Q: A tryptophan sits on one helix of the target, a DUF447 family protein from a Candidatus Bathyarchaeota archaeon, at the site chosen for a nanobody.

The target sequence is: MLEIDGRVTSLLDEVKARTGKKLVLIPRGDIPVRAAVVEGAGEKRIAIQYSPERCEAGDLAHELLRAIRLNDKEWRKMAPAGLEGRRASGWIEALVHTPWILLELRRRGLSSSGILMDNFEAALQYLETEDPPYCHVEDPKLRLVFSAVNYALYLLTKDSVDYGERGVAFGLLYRMKDPTALKLGEEAAKIVKDNGCLTLKEAERAMKEIFKLFDF

The starting nanobody is: QVQLVESGGGLVQAGGSLRLSCAVSGRTHSLPNVGWFRQAPGKEREFVAGILWSKRTGYVADSAKGRFTISRDNAKNSVYLQMDSLKPEDTALYYCAATPFFFLMSIQSESFYLYWGQGTQVTVSS

The two are predicted to dock like this:
Amino acid sequence: MLEIDGRVTSLLDEVKARTGKKLVLIPRGDIPVRAAVVEGAGEKRIAIQYSPERCEAGDLAHELLRAIRLNDKEWRKMAPAGLEGRRASGWIEALVHTPWILLELRRRGLSSSGILMDNFEAALQYLETEDPPYCHVEDPKLRLVFSAVNYALYLLTKDSVDYGERGVAFGLLYRMKDPTALKLGEEAAKIVKDNGCLTLKEAERAMKEIFKLFDF
Amino acid sequence: QVQLVESGGGLVQAGGSLRLSCAVSGRTHSLPNVGWFRQAPGKEREFVAGILWSKRTGYVADSAKGRFTISRDNAKNSVYLQMDSLKPEDTALYYCAATPFFFLMSIQSESFYLYWGQGTQVTVSS
């Protein structure tokens, strides 16, 4: 249970201490995700929505750790010019913070396999039912980037989450239906790994390189 | 295919009201999460209001708090933005956006929404 997990309560204190901001946890029934940081909660506040029924300690911890990274004074939110770059920036931001979040969860004996599996299952469903996945997105570049980012996230998380036989199917379907996104996703994951992304400067450098990879 | 059609924009005097509609159609595996964004001339697009998949009420941005209300009509597959006490500063192109799932982001982020409409113009005269 979230309220009695000392690893979670320790992270609540760390968010406040490291960011200097008031932390608000907002229980939400029937949301499509287990937990998510609420963007635009104000300069003095961090808000996280979570599903009381579905959110586990590791899922909330994942979003608490992400809140620490996104609210660090040294983290500069990057958005390339144009609406496409702004939409993609959040996707890329999720990639570059993933290595640090996964390391910190492991150090605490926690796993965000629930939140990561939910995202994987959604991506697999689009990959199974559309050719290419997300083919009805109005901007073909954003379609390709979103698909590539989802493949990169799979690559960065598959050692931490047991995707099982569906992980094999995911890779095979990408080779058949979206090979350009597969290649870009491999390159994005390599950029994240090569930079390490454990420090904010490493994550910033990776984010710039990935923007360049996607021609933003 | 998910399609979004905005309607209800137009010209209105300050202090007046408008109701924007977003008709959501197409194939989805769950009811979509819907948000409203706006872009004034020369400004960046900003979040206005959002409503989660199963909720009858949602979030409204601070700039519109107390004046705007978002609601959902599941029978019509539609989401509404009721805008009251309109100000000239509310003049903008209003976009409906939707996603049937979430990629590790908040409802207020543009990145949360995978599908976007073409927008409906709201003009508030003084």

What kind of evidence is there?

A: All structures and binding effects here come from computation, not measurement. That tryptophan is Trp91, and numbering runs sequentially along each chain, with no antibody scheme. Each variant is compared with the parent sequence, the best design so far.

Q: The binder's Tyr113, in CDR3, only grazes target Arg87. True or false: with Tyr113Phe, predicted binding falls below the parent's.

A: False; it is predicted to bind better, and the swap is kept. Phenylalanine lacks the hydroxyl but grazes Arg87 just the same, so its contacts don't explain the gain.

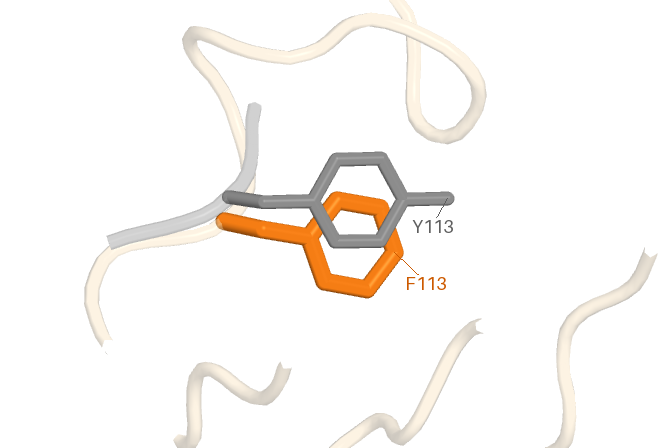
Tyr113Phe, old side chain gray and new orange; target residues, blue in these close-ups, are too distant to appear. Dashes in these pictures mark polar contacts in a single prediction; a bond that most other predictions lack is treated as absent in the text.

Q: Leu52 in CDR2 rests on target Pro32, while Gln108 in CDR3 brushes target Val38, Glu39 and Gln49. True or false: Leu52Ala/Gln108Asp would outperform the parent.

A: True, it is predicted to win by a wide margin, and becomes the parent. Ala52 has no stable contact. Asp108 settles against Val38 and Glu39 and hydrogen-bonds to the backbone of target Glu39 and Gly40. Those bonds plausibly outweigh the repulsion between two acids, though neither swap is tested alone.

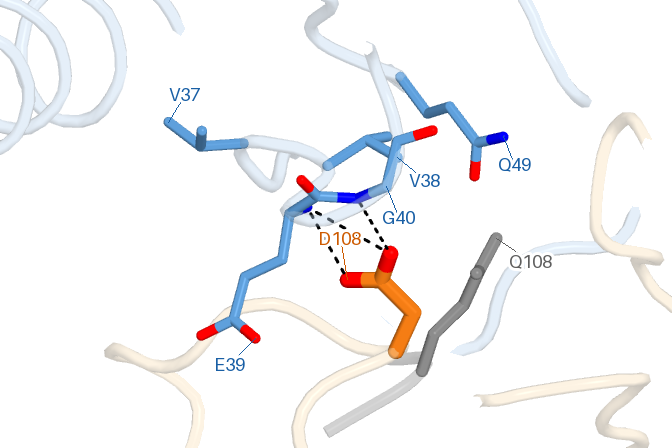
Gln108Asp beside target Val37 through Gly40 and Gln49.

Q: Tyr59 in CDR2 lies against target Pro32, Asp108 holds that backbone, and Ser109 hydrogen-bonds to target Glu39. Is Tyr59Asp/Asp108Val/Ser109Arg expected to increase affinity?

A: No; a large decrease is expected. No reliable binding position emerges, so the new contacts are unknown. Valine's side chain cannot make aspartate's hydrogen bonds, but any of the three swaps could be responsible.

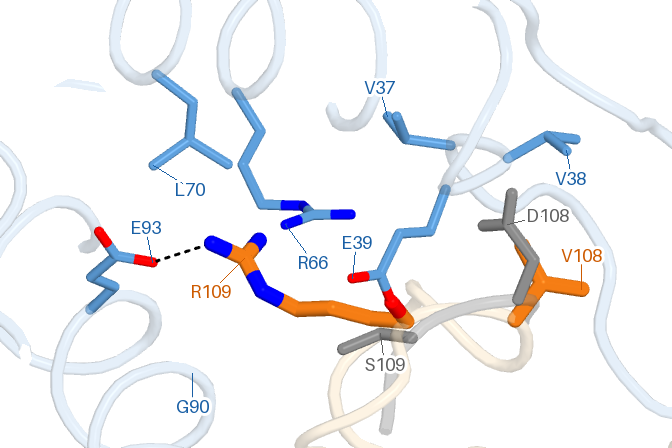
Asp108Val/Ser109Arg with target residues including Val38, Glu39 and Arg66.

Q: The backbone of Gly58 in CDR2 hydrogen-bonds to target Arg28, and Tyr59 still meets Pro32. Rate Gly58Ser/Tyr59Phe as positive, negative or null for affinity.

A: Negative, the prediction says. Ser58 keeps the bond, but Phe59 leaves Pro32 and only skims target Arg28 and Gln49. Binder Phe102 also loses target Val149 and Asn150. The lost packing may outweigh new bonds formed by binder Ser106 and Ile107.

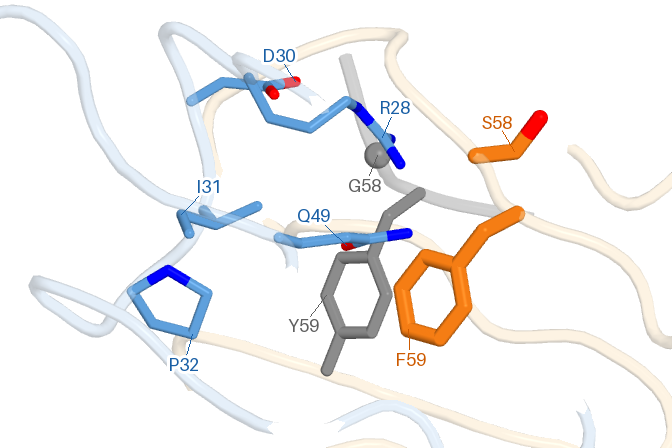
Gly58Ser/Tyr59Phe near target Arg28, Pro32 and Gln49.

Q: Leu114 in CDR3 nestles against target Trp91, Val137 and Phe146, its backbone bonded to Arg87. True or false: with Leu114Ile, the modelled binder no longer binds as well.

A: True, it is predicted to bind less well. Isoleucine keeps all those partners, so contacts alone give no explanation. Its branch nearer the backbone may fit this hydrophobic patch less comfortably.

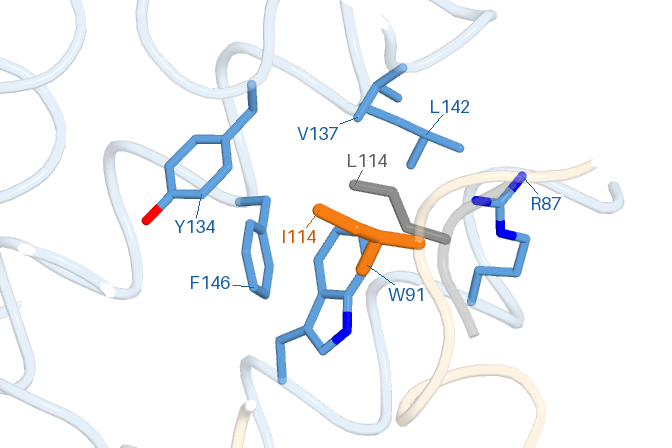
Leu114Ile among target Arg87, Trp91, Val137 and Phe146.

Q: His29 in CDR1 has no lasting contact, Met105 in CDR3 covers target Gly90 and Trp91, and Phe113 grazes Arg87. True or false: His29Glu/Met105Val/Phe113Tyr would beat the parent.

A: True, it is predicted to do better, and all three swaps carry forward. Glu29 brushes target Gln125, Val105 keeps only Gly90, and Tyr113 has no steady partner. The backbone bonds from binder Gly58 and Leu114 disappear, so the gain has no evident source. Tyrosine's return doesn't show that it beats phenylalanine, since its companions may compensate.

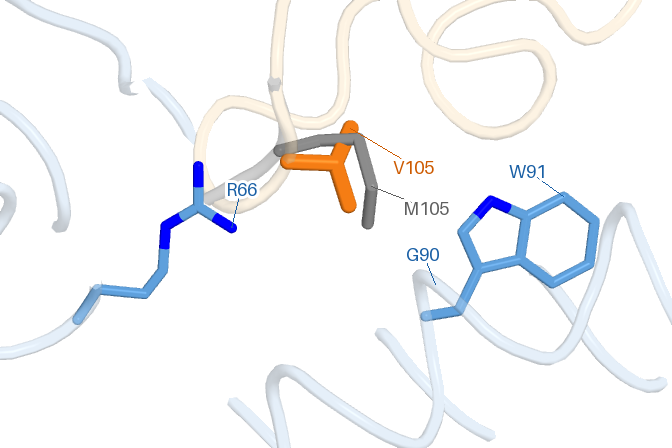
Met105Val beside target Arg66, Gly90 and Trp91.

Q: Ser109 bonds to target Glu39, and Tyr115 in CDR3 leans on target His136 and Val137. Should Ser109Thr/Tyr115Gln raise affinity?

A: No; a decrease is expected. Thr109 touches Glu39 without the hydrogen bond, and Gln115 keeps His136 but loses Val137. Either the missing bond or the missing aromatic surface could account for it.

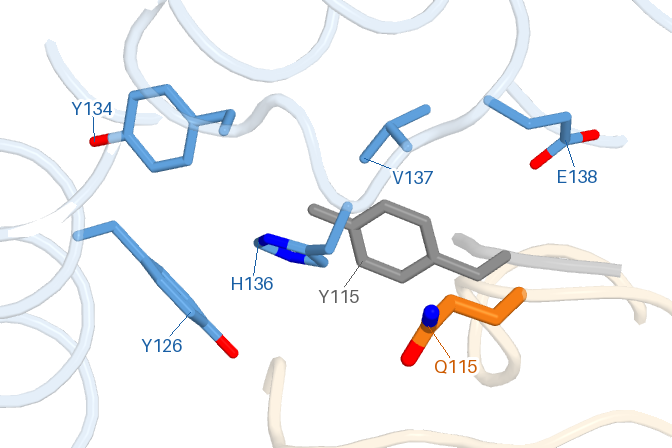
Tyr115Gln near target Tyr134, His136 and Val137.

Q: Phe101 in CDR3 sits against target Pro32, and Ser109 has its bond to Glu39. Is Phe101Met/Ser109Tyr positive, negative or null?

A: Strongly negative, by prediction. Met101 makes only glancing contact with target Pro32, Asn119 and Ala122. Tyr109 still bonds to Glu39 and reaches target Lys77, but binder Ser106 and Ile107 lose target Val37 and Val33, respectively. A flat ring may suit the proline better, or the bulky tyrosine may displace the loop.

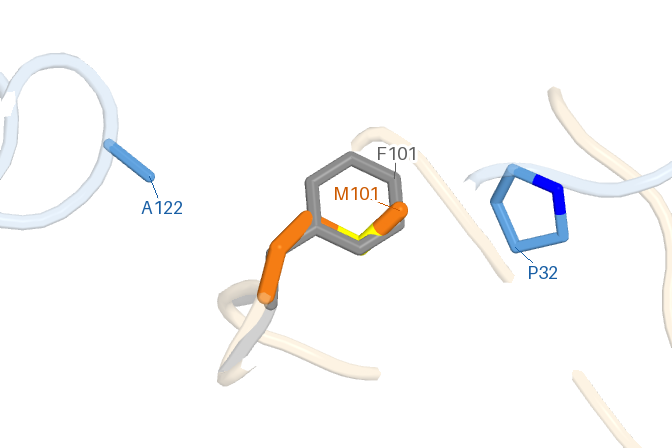
Phe101Met with target Pro32 and Ala122.

Q: Ser106 in CDR3 hydrogen-bonds to target Arg66 and the Val37 backbone, and touches Glu39. True or false: Ser106Gly weakens predicted binding.

A: False; it is predicted to bind about as well, and the parent stays. Gly106 gives up both bonds but makes a backbone bond to Glu39, which may compensate.

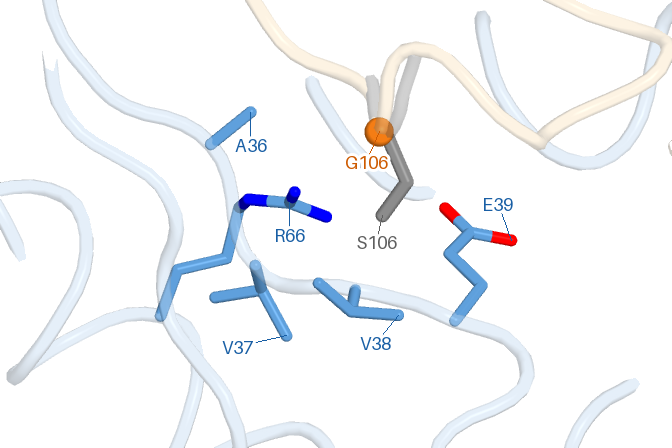
Ser106Gly beside target Val37, Glu39 and Arg66.

Q: Gly58 now just brushes target Arg28 and Asp30, while Asp108 grips the Glu39 and Gly40 backbone. True or false: Gly58Asn/Asp108Gly would outperform the parent.

A: False, it is predicted to underperform badly. Asn58 skims Arg28, and Gly108 retains only a faint contact with Glu39. Losing aspartate's bonds is a plausible cause, although the swap at 58 may contribute.

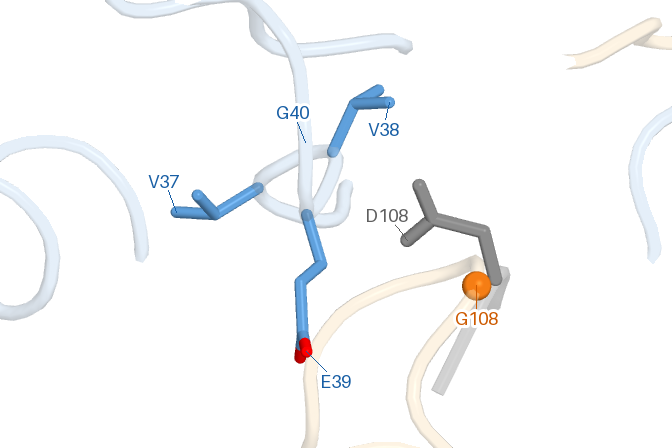
Asp108Gly alongside target Val37 through Gly40.

Q: Leu104 in CDR3 fits against target Leu116 and Leu153. Is Leu104Gly expected to improve affinity?

A: No; a drop is expected. Gly104 gains a backbone bond to target Arg66 but has no side chain to reach the leucines, and binder Phe101 and Phe103 shift their contacts. The bond probably cannot replace the buried hydrophobic surface.

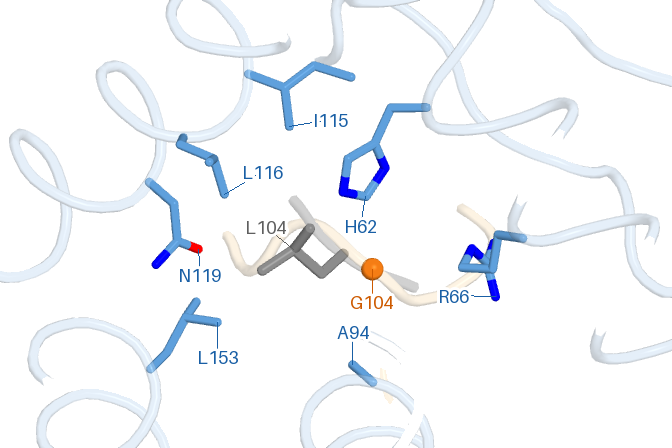
Leu104Gly among target Arg66, Leu116 and Leu153.

Q: Ser106 and Asp108 make the bonds already described. Ser111, also in CDR3, lies against target Gly90, bonding to the Arg87 and Gly90 backbone and, through its own backbone, to Trp91. How does Ser106Thr/Asp108Gln/Ser111Thr rate?

A: Strongly negative in the prediction, with no trustworthy placement on the target. Threonine's extra methyl could crowd either serine site, and glutamine undoes the aspartate, but these effects cannot be separated.

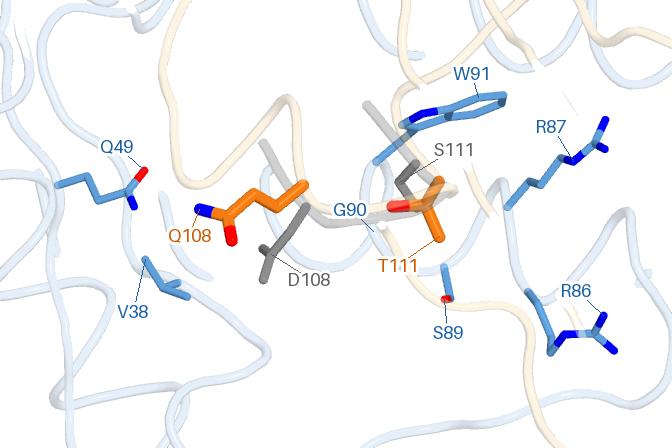
Asp108Gln/Ser111Thr laid onto the parent's pose, near target Val38, Arg87, Gly90 and Trp91.

Q: Leu31 in CDR1 lightly touches target Tyr126, and Ser111 sits against that same helix. True or false: Leu31Met/Ser111Tyr lowers predicted affinity.

A: True, the predicted loss is large. Met31 has no steady contact. Tyr111 keeps the Trp91 bond and lies against target Arg86 and Arg87, but loses the bonds to the helix backbone. Binder Phe102 also loses target Ala94 and Val149. The ring may be too big for serine's place, though Met31 isn't ruled out.

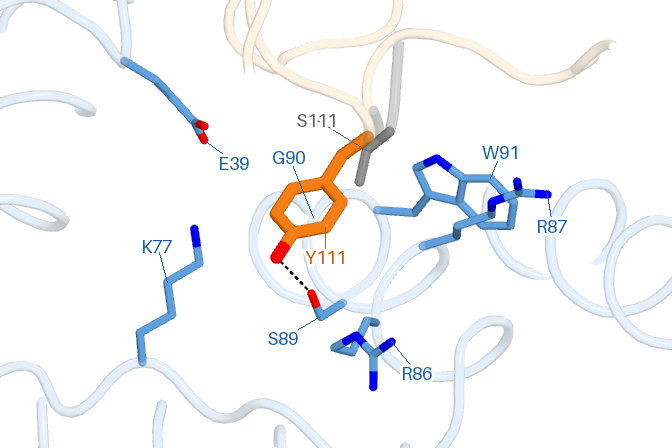
Ser111Tyr near target Arg86, Arg87, Gly90 and Trp91.

Q: Gly58 is at the fringe of target Arg28 and Asp30. True or false: Gly58Ser alone would beat the parent.

A: False, it is predicted to bind less well. Ser58 hardly reaches Arg28, while neighboring Tyr59 loses target Ile31 and Pro32. Glycine may allow a backbone shape that positions the tyrosine, which would fit the losses in both earlier variants replacing it.

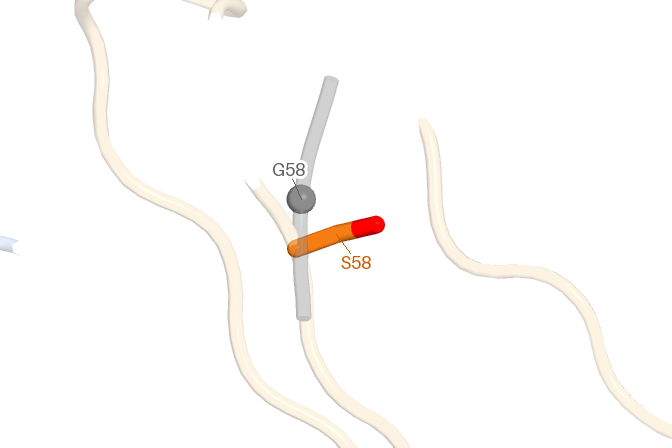
Gly58Ser, with no target residue close enough to be drawn.

Q: Which design is best overall?

A: The one carrying His29Glu/Leu52Ala/Met105Val/Gln108Asp relative to the start. It is predicted to bind far better than the starting nanobody, with a confidently modelled interface.

Its sequence is: QVQLVESGGGLVQAGGSLRLSCAVSGRTESLPNVGWFRQAPGKEREFVAGIAWSKRTGYVADSAKGRFTISRDNAKNSVYLQMDSLKPEDTALYYCAATPFFFLVSIDSESFYLYWGQGTQVTVSS

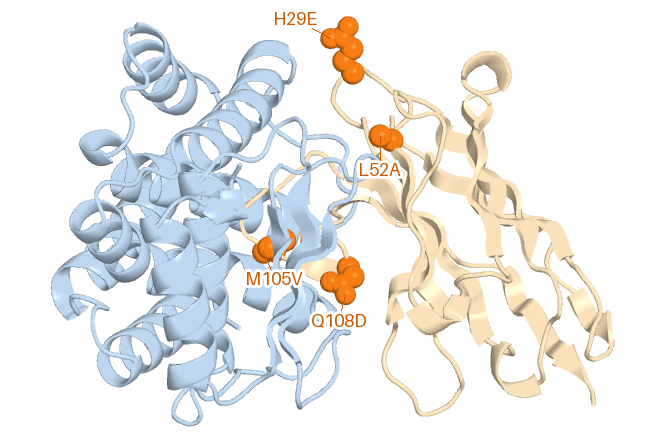
The final complex, target pale blue and binder pale orange, with side chains that differ from the start as orange spheres.

Q: What does this target want from a binder?

A: The predictions favor a CDR3 that combines hydrophobic packing with short polar side chains. Leucine suits binder position 104, against target Leu116 and Leu153, and position 114, against Trp91, Val137 and Phe146. Phe102 spans the target helices from Trp91 to Leu153, though it is never swapped. Rings appear useful at 59 and 101, on target Pro32, and at 115, on His136 and Val137.

They also favor Asp108 at the target's Glu39 and Gly40 backbone, Ser109 at Glu39, and Ser111 against the Gly90 helix, although that evidence comes from combined swaps. Position 106 accepts serine or glycine. The changes to avoid are replacing Gly58, stripping the side chain from 104, putting isoleucine at 114 and, less certainly, removing Asp108 or enlarging 109 and 111.